# Substitutions in a nanobody against a probable heavy metal transport/detoxification protein

The target is a probable heavy metal transport/detoxification protein from bacteria.

Target sequence: MFKKYILFLGFVLFSTNLFAAQTQIAQVNGMMCIKCQKMVTKALQAASPSATVKVSWPEGVAVSSYPDKSDLSNEDYKKAILGTGFEVIKVVSVDKIITDAGEARKLVD

Starting nanobody, numbered sequentially along the chain: QLQLVESGGGLVQAGGSMRLSCAASRNIQNIEVGWHRQAPGKQRELVAKIFGLLIDYADSVKGRFTISRDNTKNTVYLQMNSLKVEDTAVYYCAARELVSSDTYWGQGTQVTVSS

Folding the sequences together gives this model.
């Protein structure tokens, strides 16, 4: 009688990376009107065509949401905004979708 | 793809001025464009770069060189003033898209500064 208690504990972990949603958020100073907001929105959309971009000049925040990971590093995200001539105080990334400017602003305060 | 064509190089006396042009095959509004140079026997080094309103210079050229762009002509310029013999090099235009991080290079243009 042959006992096979040899383990299948060599189960190779399949890295089924679920594509995690991501949001990049920047605190942006110097936007004083809707035109400023549009400038930053256009710059971010051109830098990342796959992003859903929302910029709020009253909140002083830029928000880019991705169903998958962004192809922009935080450094290049910041650079895209700086190229418009506005100041960037802080950039963060979170592993979820955020589309509300007020919620996003709390994460960069 | 992006093609870059440099022009404006040549021979100039020390203390003189020269302007290089880099013409792009498509819109460069959202592309980082820079000038690099390679002197004989040296590694290629960044001279200046521009992205939107962001401009950066190598310390060795600050106050003498000015980078600028004309988006209507898809062209970037390098105005070189107060040229020195040590500015002698092949000057290359380079462009980088932020998303892909791919870098595109021109063919280079020779700048020779004689004393």
């Amino acid at each position: 009688m042959f006992k096979k208690y040899i383990l299948f504990l060599g189960f190779v972990l399949f890295s089924t990376n679920l594509f995690a949603a991501q949001t990049q958020i920047a605190q942006v100073n110097g936007m004083m009107c809707i035109k400023c907001q549009k400038m930053v929105t256009k710059a971010l959309q051109a830098a990342s065509p796959s992003a859903t971009v929302k910029v709020s000049w009253p909140e002083g925040v830029a928000v880019s949401s991705y169903p998958d990971k962004s192809d922009l590093s935080n450094e290049d995200y910041k650079k895209a905004i700086l190229g418009t001539g506005f100041e960037v105080i802080k950039v963060v990334s979170v592993d979820k979708i955020i589309t509300d400017a007020g919620e996003a602003r709390k994460l960069v305060d | 793809q992006l093609q870059l064509v440099e022009s404006g190089g040549g021979l100039v006396q020390a203390g003189g001025s020269m302007r290089l042009s880099c013409a792009a095959s498509r819109n460069i509004q959202n592309i980082e464009v820079g000038w690099h140079r390679q002197a004989p026997g040296k590694q290629r080094e960044l001279v200046a770069k521009i992205f939107g309103l962001l401009i950066d210079y190598a310390d060795s050229v600050k106050g003498r060189f000015t980078i600028s762009r004309d988006n209507t002509k898809n062209t970037v310029y390098l105005q070189m003033n107060s040229l020195k013999v040590e500015d002698t090099a092949v000057y290359y235009c380079a462009a980088r898209e932020l998303v892909s991080s791919d870098t595109y290079w021109g063919q280079g243009t020779q700048v020779t500064v004689s004393s």

All structures and effects on binding described here are computed, not measured.

## N30F

Binder Asn30, in CDR1, rests against target Ala46. The binder bearing N30F is predicted to engage the target more tightly than the starting design does. Phe30 reaches target Lys42 and Ala43 as well as Ala46, and its ring probably covers this alanine-rich helical surface better than a small amide can. Binder Val99 also gains contact with target Leu72. N30F is carried forward.

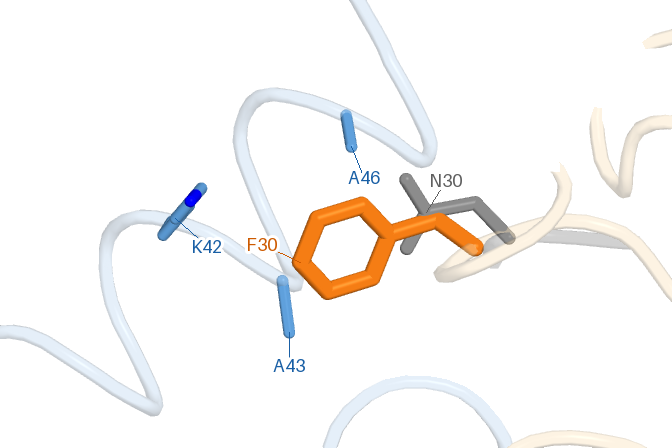
N30F beside target Lys42, Ala43 and Ala46, with the old side chain gray, the new one orange and target residues blue. The close-ups each come from a single predicted structure, whose polar contacts are dashed; the text goes by what most predictions agree on, which may be fewer bonds.

## Q29E

Binder Gln29, in CDR1, only grazes target Lys42. With Q29E, the predicted hold on the target is tighter than in the best design so far. Glu29 forms a salt bridge with that lysine, and this charge pairing likely explains the gain. Q29E is kept alongside N30F.

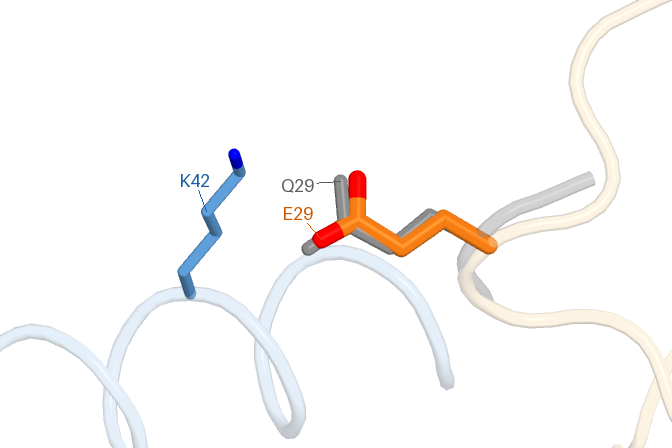
Q29E beside target Lys42.

## E32D+V99M

Binder Glu32, in CDR1, forms a salt bridge with target Lys79, while Val99, in CDR3, lies against target Ser48, Asp71 and Leu72. Where E32D+V99M is made, predicted affinity is roughly preserved. The shorter Asp32 keeps the bridge, and Met99 retains only the Asp71 contact. New contacts of binder Phe30 with target Thr84 and binder Leu98 with target Lys79 may offset the loss. Neither substitution is kept.

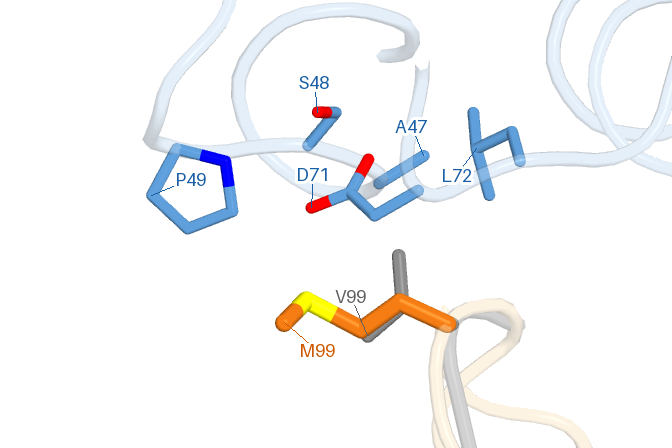
V99M among target Ala47, Ser48, Pro49, Asp71 and Leu72.

## L54Y+R96P

Binder Leu54, in CDR2, contacts target Lys79, Leu82 and Gly83. Arg96, in CDR3, forms a salt bridge with target Asp76, close to the like charge of Lys79. L54Y+R96P is expected to lower affinity greatly. The model cannot place this design reliably, and it is set aside. Proline cannot form the bridge and may distort the loop, but the effects of the two substitutions cannot be separated.

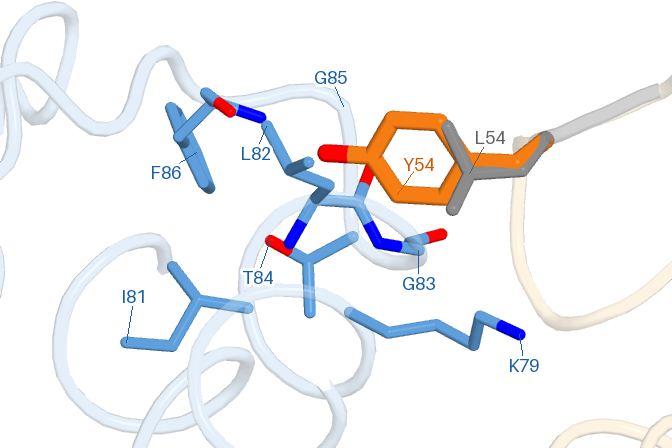
L54Y overlaid on the earlier design's pose, near target Lys79, Leu82, Gly83 and Phe86.

## R96W

Here only binder Arg96, the partner of target Asp76, is replaced. R96W appears to impair modelled binding severely. Trp96 makes no stable target contact, and binder Val99 trades target Ser48 and Asp71 for Ala47. The salt bridge is probably worth more than any relief of repulsion from target Lys79. Arg96 stays.

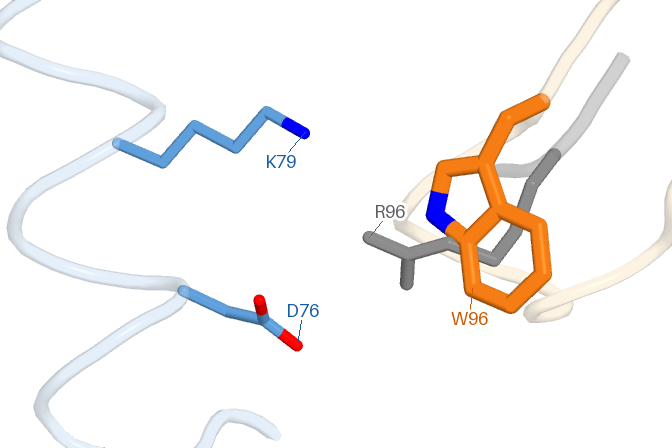
R96W beside target Asp76 and Lys79.

## L98N

Binder Leu98, in CDR3, sits against target Asp76 and Ala80. The binder bearing L98N is predicted to engage the target far less tightly than the best design so far does. No dependable binding geometry emerges. A polar amide is plausibly a poor replacement for leucine's hydrocarbon against this helix. L98N is dropped.

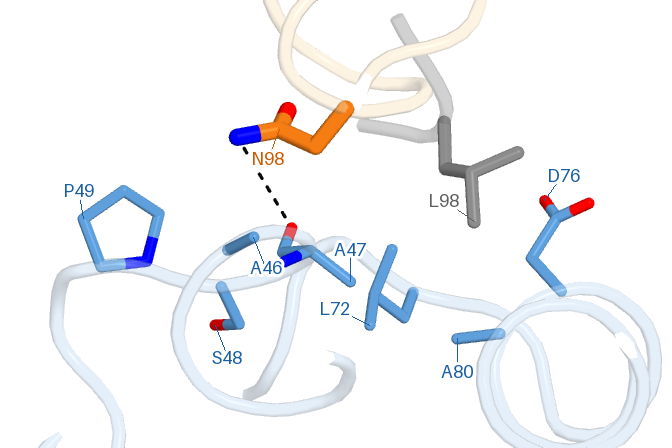
L98N with nearby target residues, including Ala47, Leu72, Asp76 and Ala80.

## G52L

Binder Gly52, in CDR2, makes marginal contact with target Gly83. With G52L, the computed hold on the target is neither appreciably tighter nor looser. Leu52 settles against that glycine, and binder Leu98 gains target Ala47, but the added contacts bring no evident benefit. G52L is not adopted.

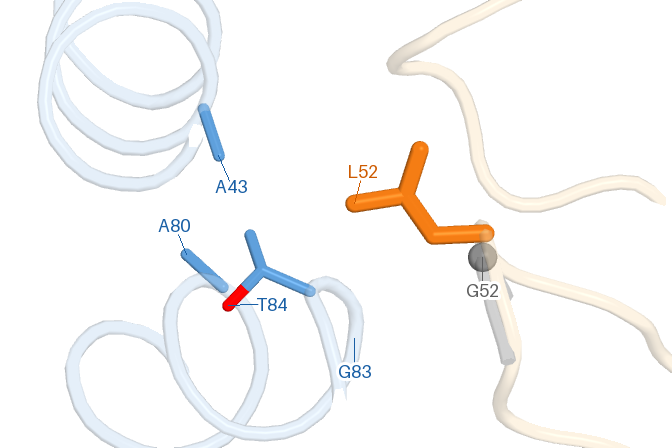
G52L near target Ala43, Ala80, Gly83 and Thr84.

## F30M

Binder Phe30 covers target Lys42, Ala43 and Ala46. Where F30M is made, predicted affinity falls steeply. Met30 touches target Ala46 and Ala47 instead, while binder Leu54 loses target Gly83 and binder Val99 loses target Ser48. Since methionine is also hydrophobic, the broad, rigid shape of the ring likely matters. Phe30 is retained.

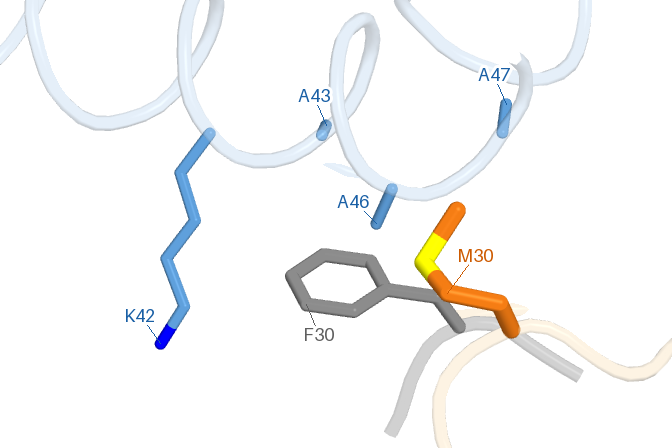
F30M beside target Lys42, Ala43, Ala46 and Ala47.

## L98T

This design puts threonine in place of binder Leu98, which contacts target Asp76 and Ala80. L98T is expected to lower affinity sharply. Thr98 only brushes target Leu72 and Asp76, and binder Val99 loses target Ser48 and Asp71. Like asparagine, threonine seems to offer too little nonpolar bulk for this site. Leu98 stays.

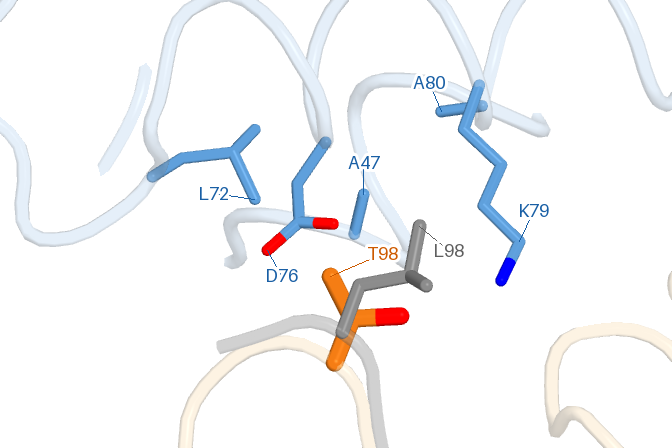
L98T among target Ala47, Leu72, Asp76, Lys79 and Ala80.

## K49E

Binder Lys49, in CDR2, lies near another positive charge, target Lys79. K49E appears to impair predicted binding greatly. Glu49 hardly reaches that lysine and forms no salt bridge. Binder Arg96 is no longer close to target Lys79, and binder Leu98 loses target Asp76. The charge reversal may therefore disturb neighboring side chains without making a useful pair. It is not kept.

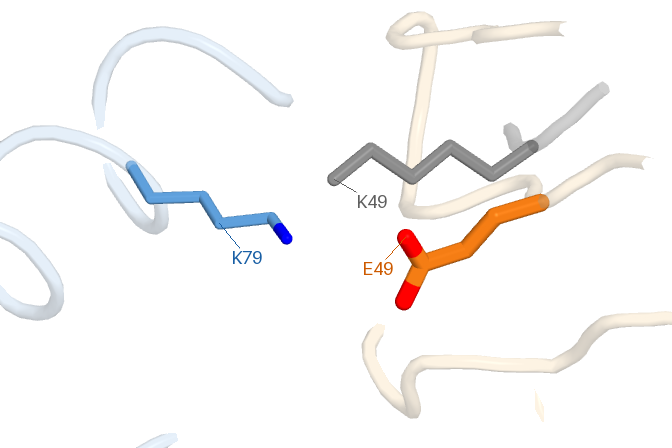
K49E beside target Lys79.

## L54S+L98P

Binder Leu54 lies against target Lys79, Leu82 and Gly83, and binder Leu98 against target Asp76 and Ala80. The binder bearing L54S+L98P is modelled as engaging the target much less tightly than the best design so far does. Its position on the target is uncertain. Removing both leucines probably costs hydrophobic packing, though the share of each is unknown. Both leucines stay.

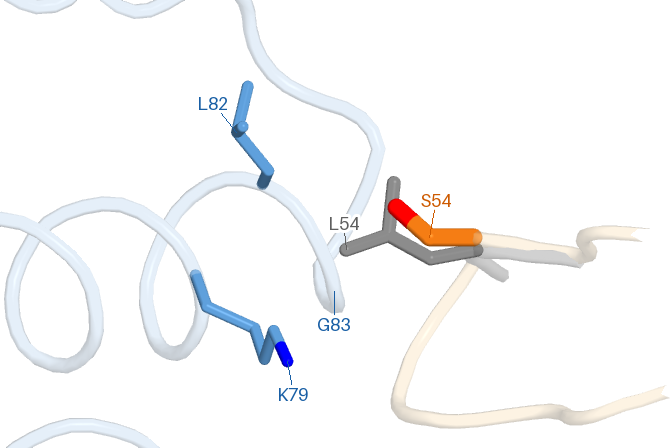
L54S overlaid on the earlier design's pose, near target Lys79, Leu82 and Gly83.

## F30E

Glutamate replaces binder Phe30, whose ring spans target Lys42, Ala43 and Ala46. With F30E, the predicted hold on the target is far looser. No reliable complex is obtained. Despite the nearby lysine, a carboxylate presumably cannot cover the alanines as the ring does. F30E is discarded.

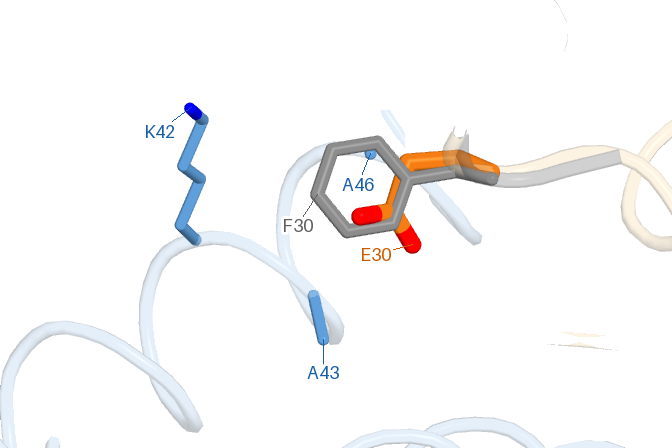
F30E overlaid on the earlier design's pose, near target Lys42, Ala43 and Ala46.

## L54E

Binder Leu54, which touches target Lys79, Leu82 and Gly83, is now changed alone. Where L54E is made, computed affinity drops. Glu54 keeps only the Leu82 contact and does not pair with the lysine. Binder Leu98 also loses target Asp76, and binder Val99 loses target Asp71. Nonpolar packing seems to suit this site better than charge, and Leu54 is retained.

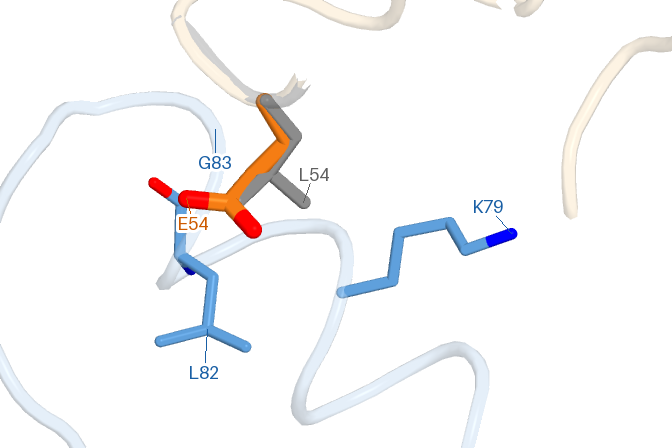
L54E beside target Lys79, Leu82 and Gly83.

## L53G

Binder Leu53, in CDR2, shares a backbone-to-backbone hydrogen bond with target Gly83. L53G is expected to lower affinity. Gly53 keeps the bond, so the contacts do not explain the result. One possibility is that glycine makes the loop more flexible and costlier to order. L53G is not kept.

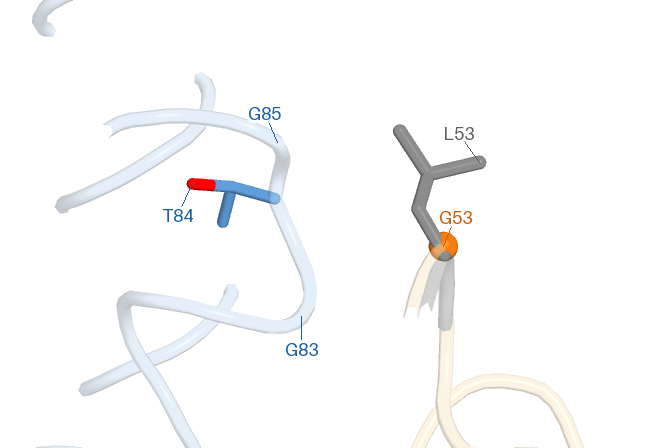
L53G beside target Gly83, Thr84 and Gly85.

## L54Y+L98K

This design alters binder Leu54, next to target Lys79, Leu82 and Gly83, together with binder Leu98, next to target Asp76 and Ala80. L54Y+L98K appears to impair modelled binding severely. The design cannot be placed with confidence and is set aside. The result fits a preference for leucine at position 98, but Tyr54 is never tested alone and may contribute.

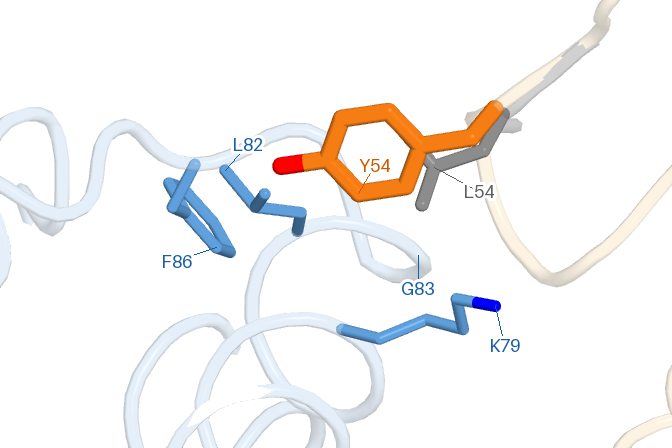
L54Y overlaid on the earlier design's pose, near target Lys79, Leu82, Gly83 and Phe86.

## K49Y

An uncharged ring replaces binder Lys49, near target Lys79. The binder bearing K49Y is predicted to engage the target far less tightly than the best design so far does. Tyr49 makes only glancing contact with that lysine, and the contacts leave the loss unexplained. Taken with K49E, this suggests an indirect role for binder Lys49, perhaps in positioning its neighbors. It is retained.

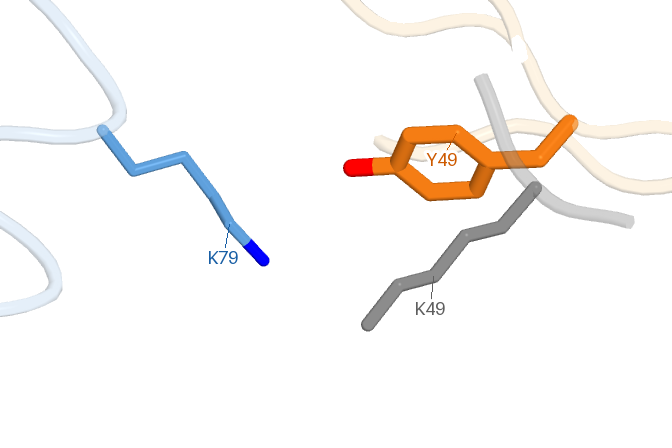
K49Y beside target Lys79.

## G52V+V99G

Binder Gly52 grazes target Gly83, and binder Val99 contacts target Ser48, Asp71 and Leu72. With G52V+V99G, the predicted hold on the target is tighter than in the best design so far. Val52 rests on target Gly83, Gly99 makes a backbone hydrogen bond to target Asp76, and binder Leu98 gains target Ala47. Glycine may let CDR3 approach the aspartate more closely, but neither substitution is tested alone, so the gain belongs to the pair. Both are carried forward.

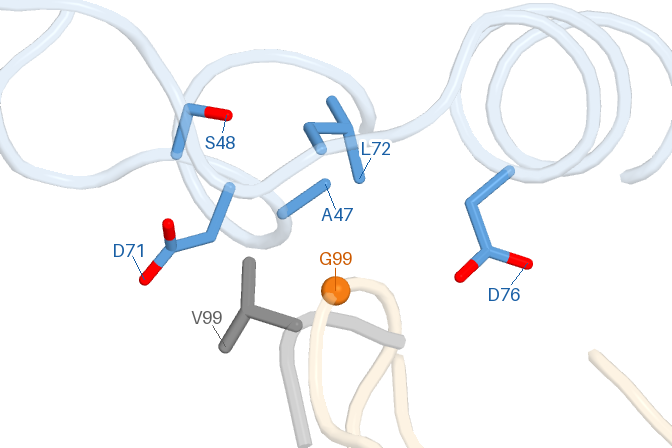
V99G among target Ala47, Ser48, Asp71, Leu72 and Asp76.

## Final design

The overall best design carries Q29E+N30F+G52V+V99G. It is predicted to bind far better than the starting design, with moderate confidence in the modelled interface.

Final sequence: QLQLVESGGGLVQAGGSMRLSCAASRNIEFIEVGWHRQAPGKQRELVAKIFVLLIDYADSVKGRFTISRDNTKNTVYLQMNSLKVEDTAVYYCAARELGSSDTYWGQGTQVTVSS

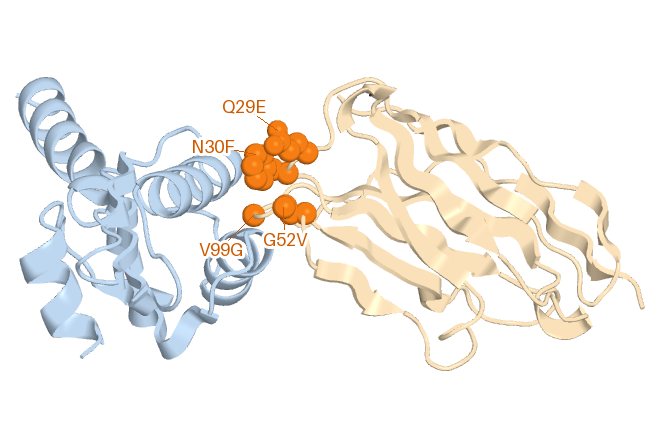
The final complex, with the target pale blue, the binder pale orange and the side chains that differ from the start as orange spheres.

## What the predictions favor

In CDR1, the predictions favor an aromatic ring at position 30 over target Lys42, Ala43 and Ala46, with acidic residues at 29 and 32 pairing with target Lys42 and Lys79, respectively.

In CDR2, they favor nonpolar side chains around target Lys79 to Gly83. These include binder Phe51, which is never varied, Leu54, and Leu53, whose backbone bonds to the target. Binder Lys49 is preferred despite the like charge nearby.

In CDR3, they favor Arg96 bridging to target Asp76 and Leu98 against target Ala47, Asp76 and Ala80. Binder Gly99 is favored in combination with Val52.

The predictions disfavor methionine or glutamate at binder position 30, glutamate or tyrosine at 49, glycine at 53, glutamate at 54, loss of the arginine at 96, and small polar residues at 98. A nearby target lysine is not enough to justify adding an acid: of the glutamates introduced, only Glu29, which forms a salt bridge, improves predicted binding.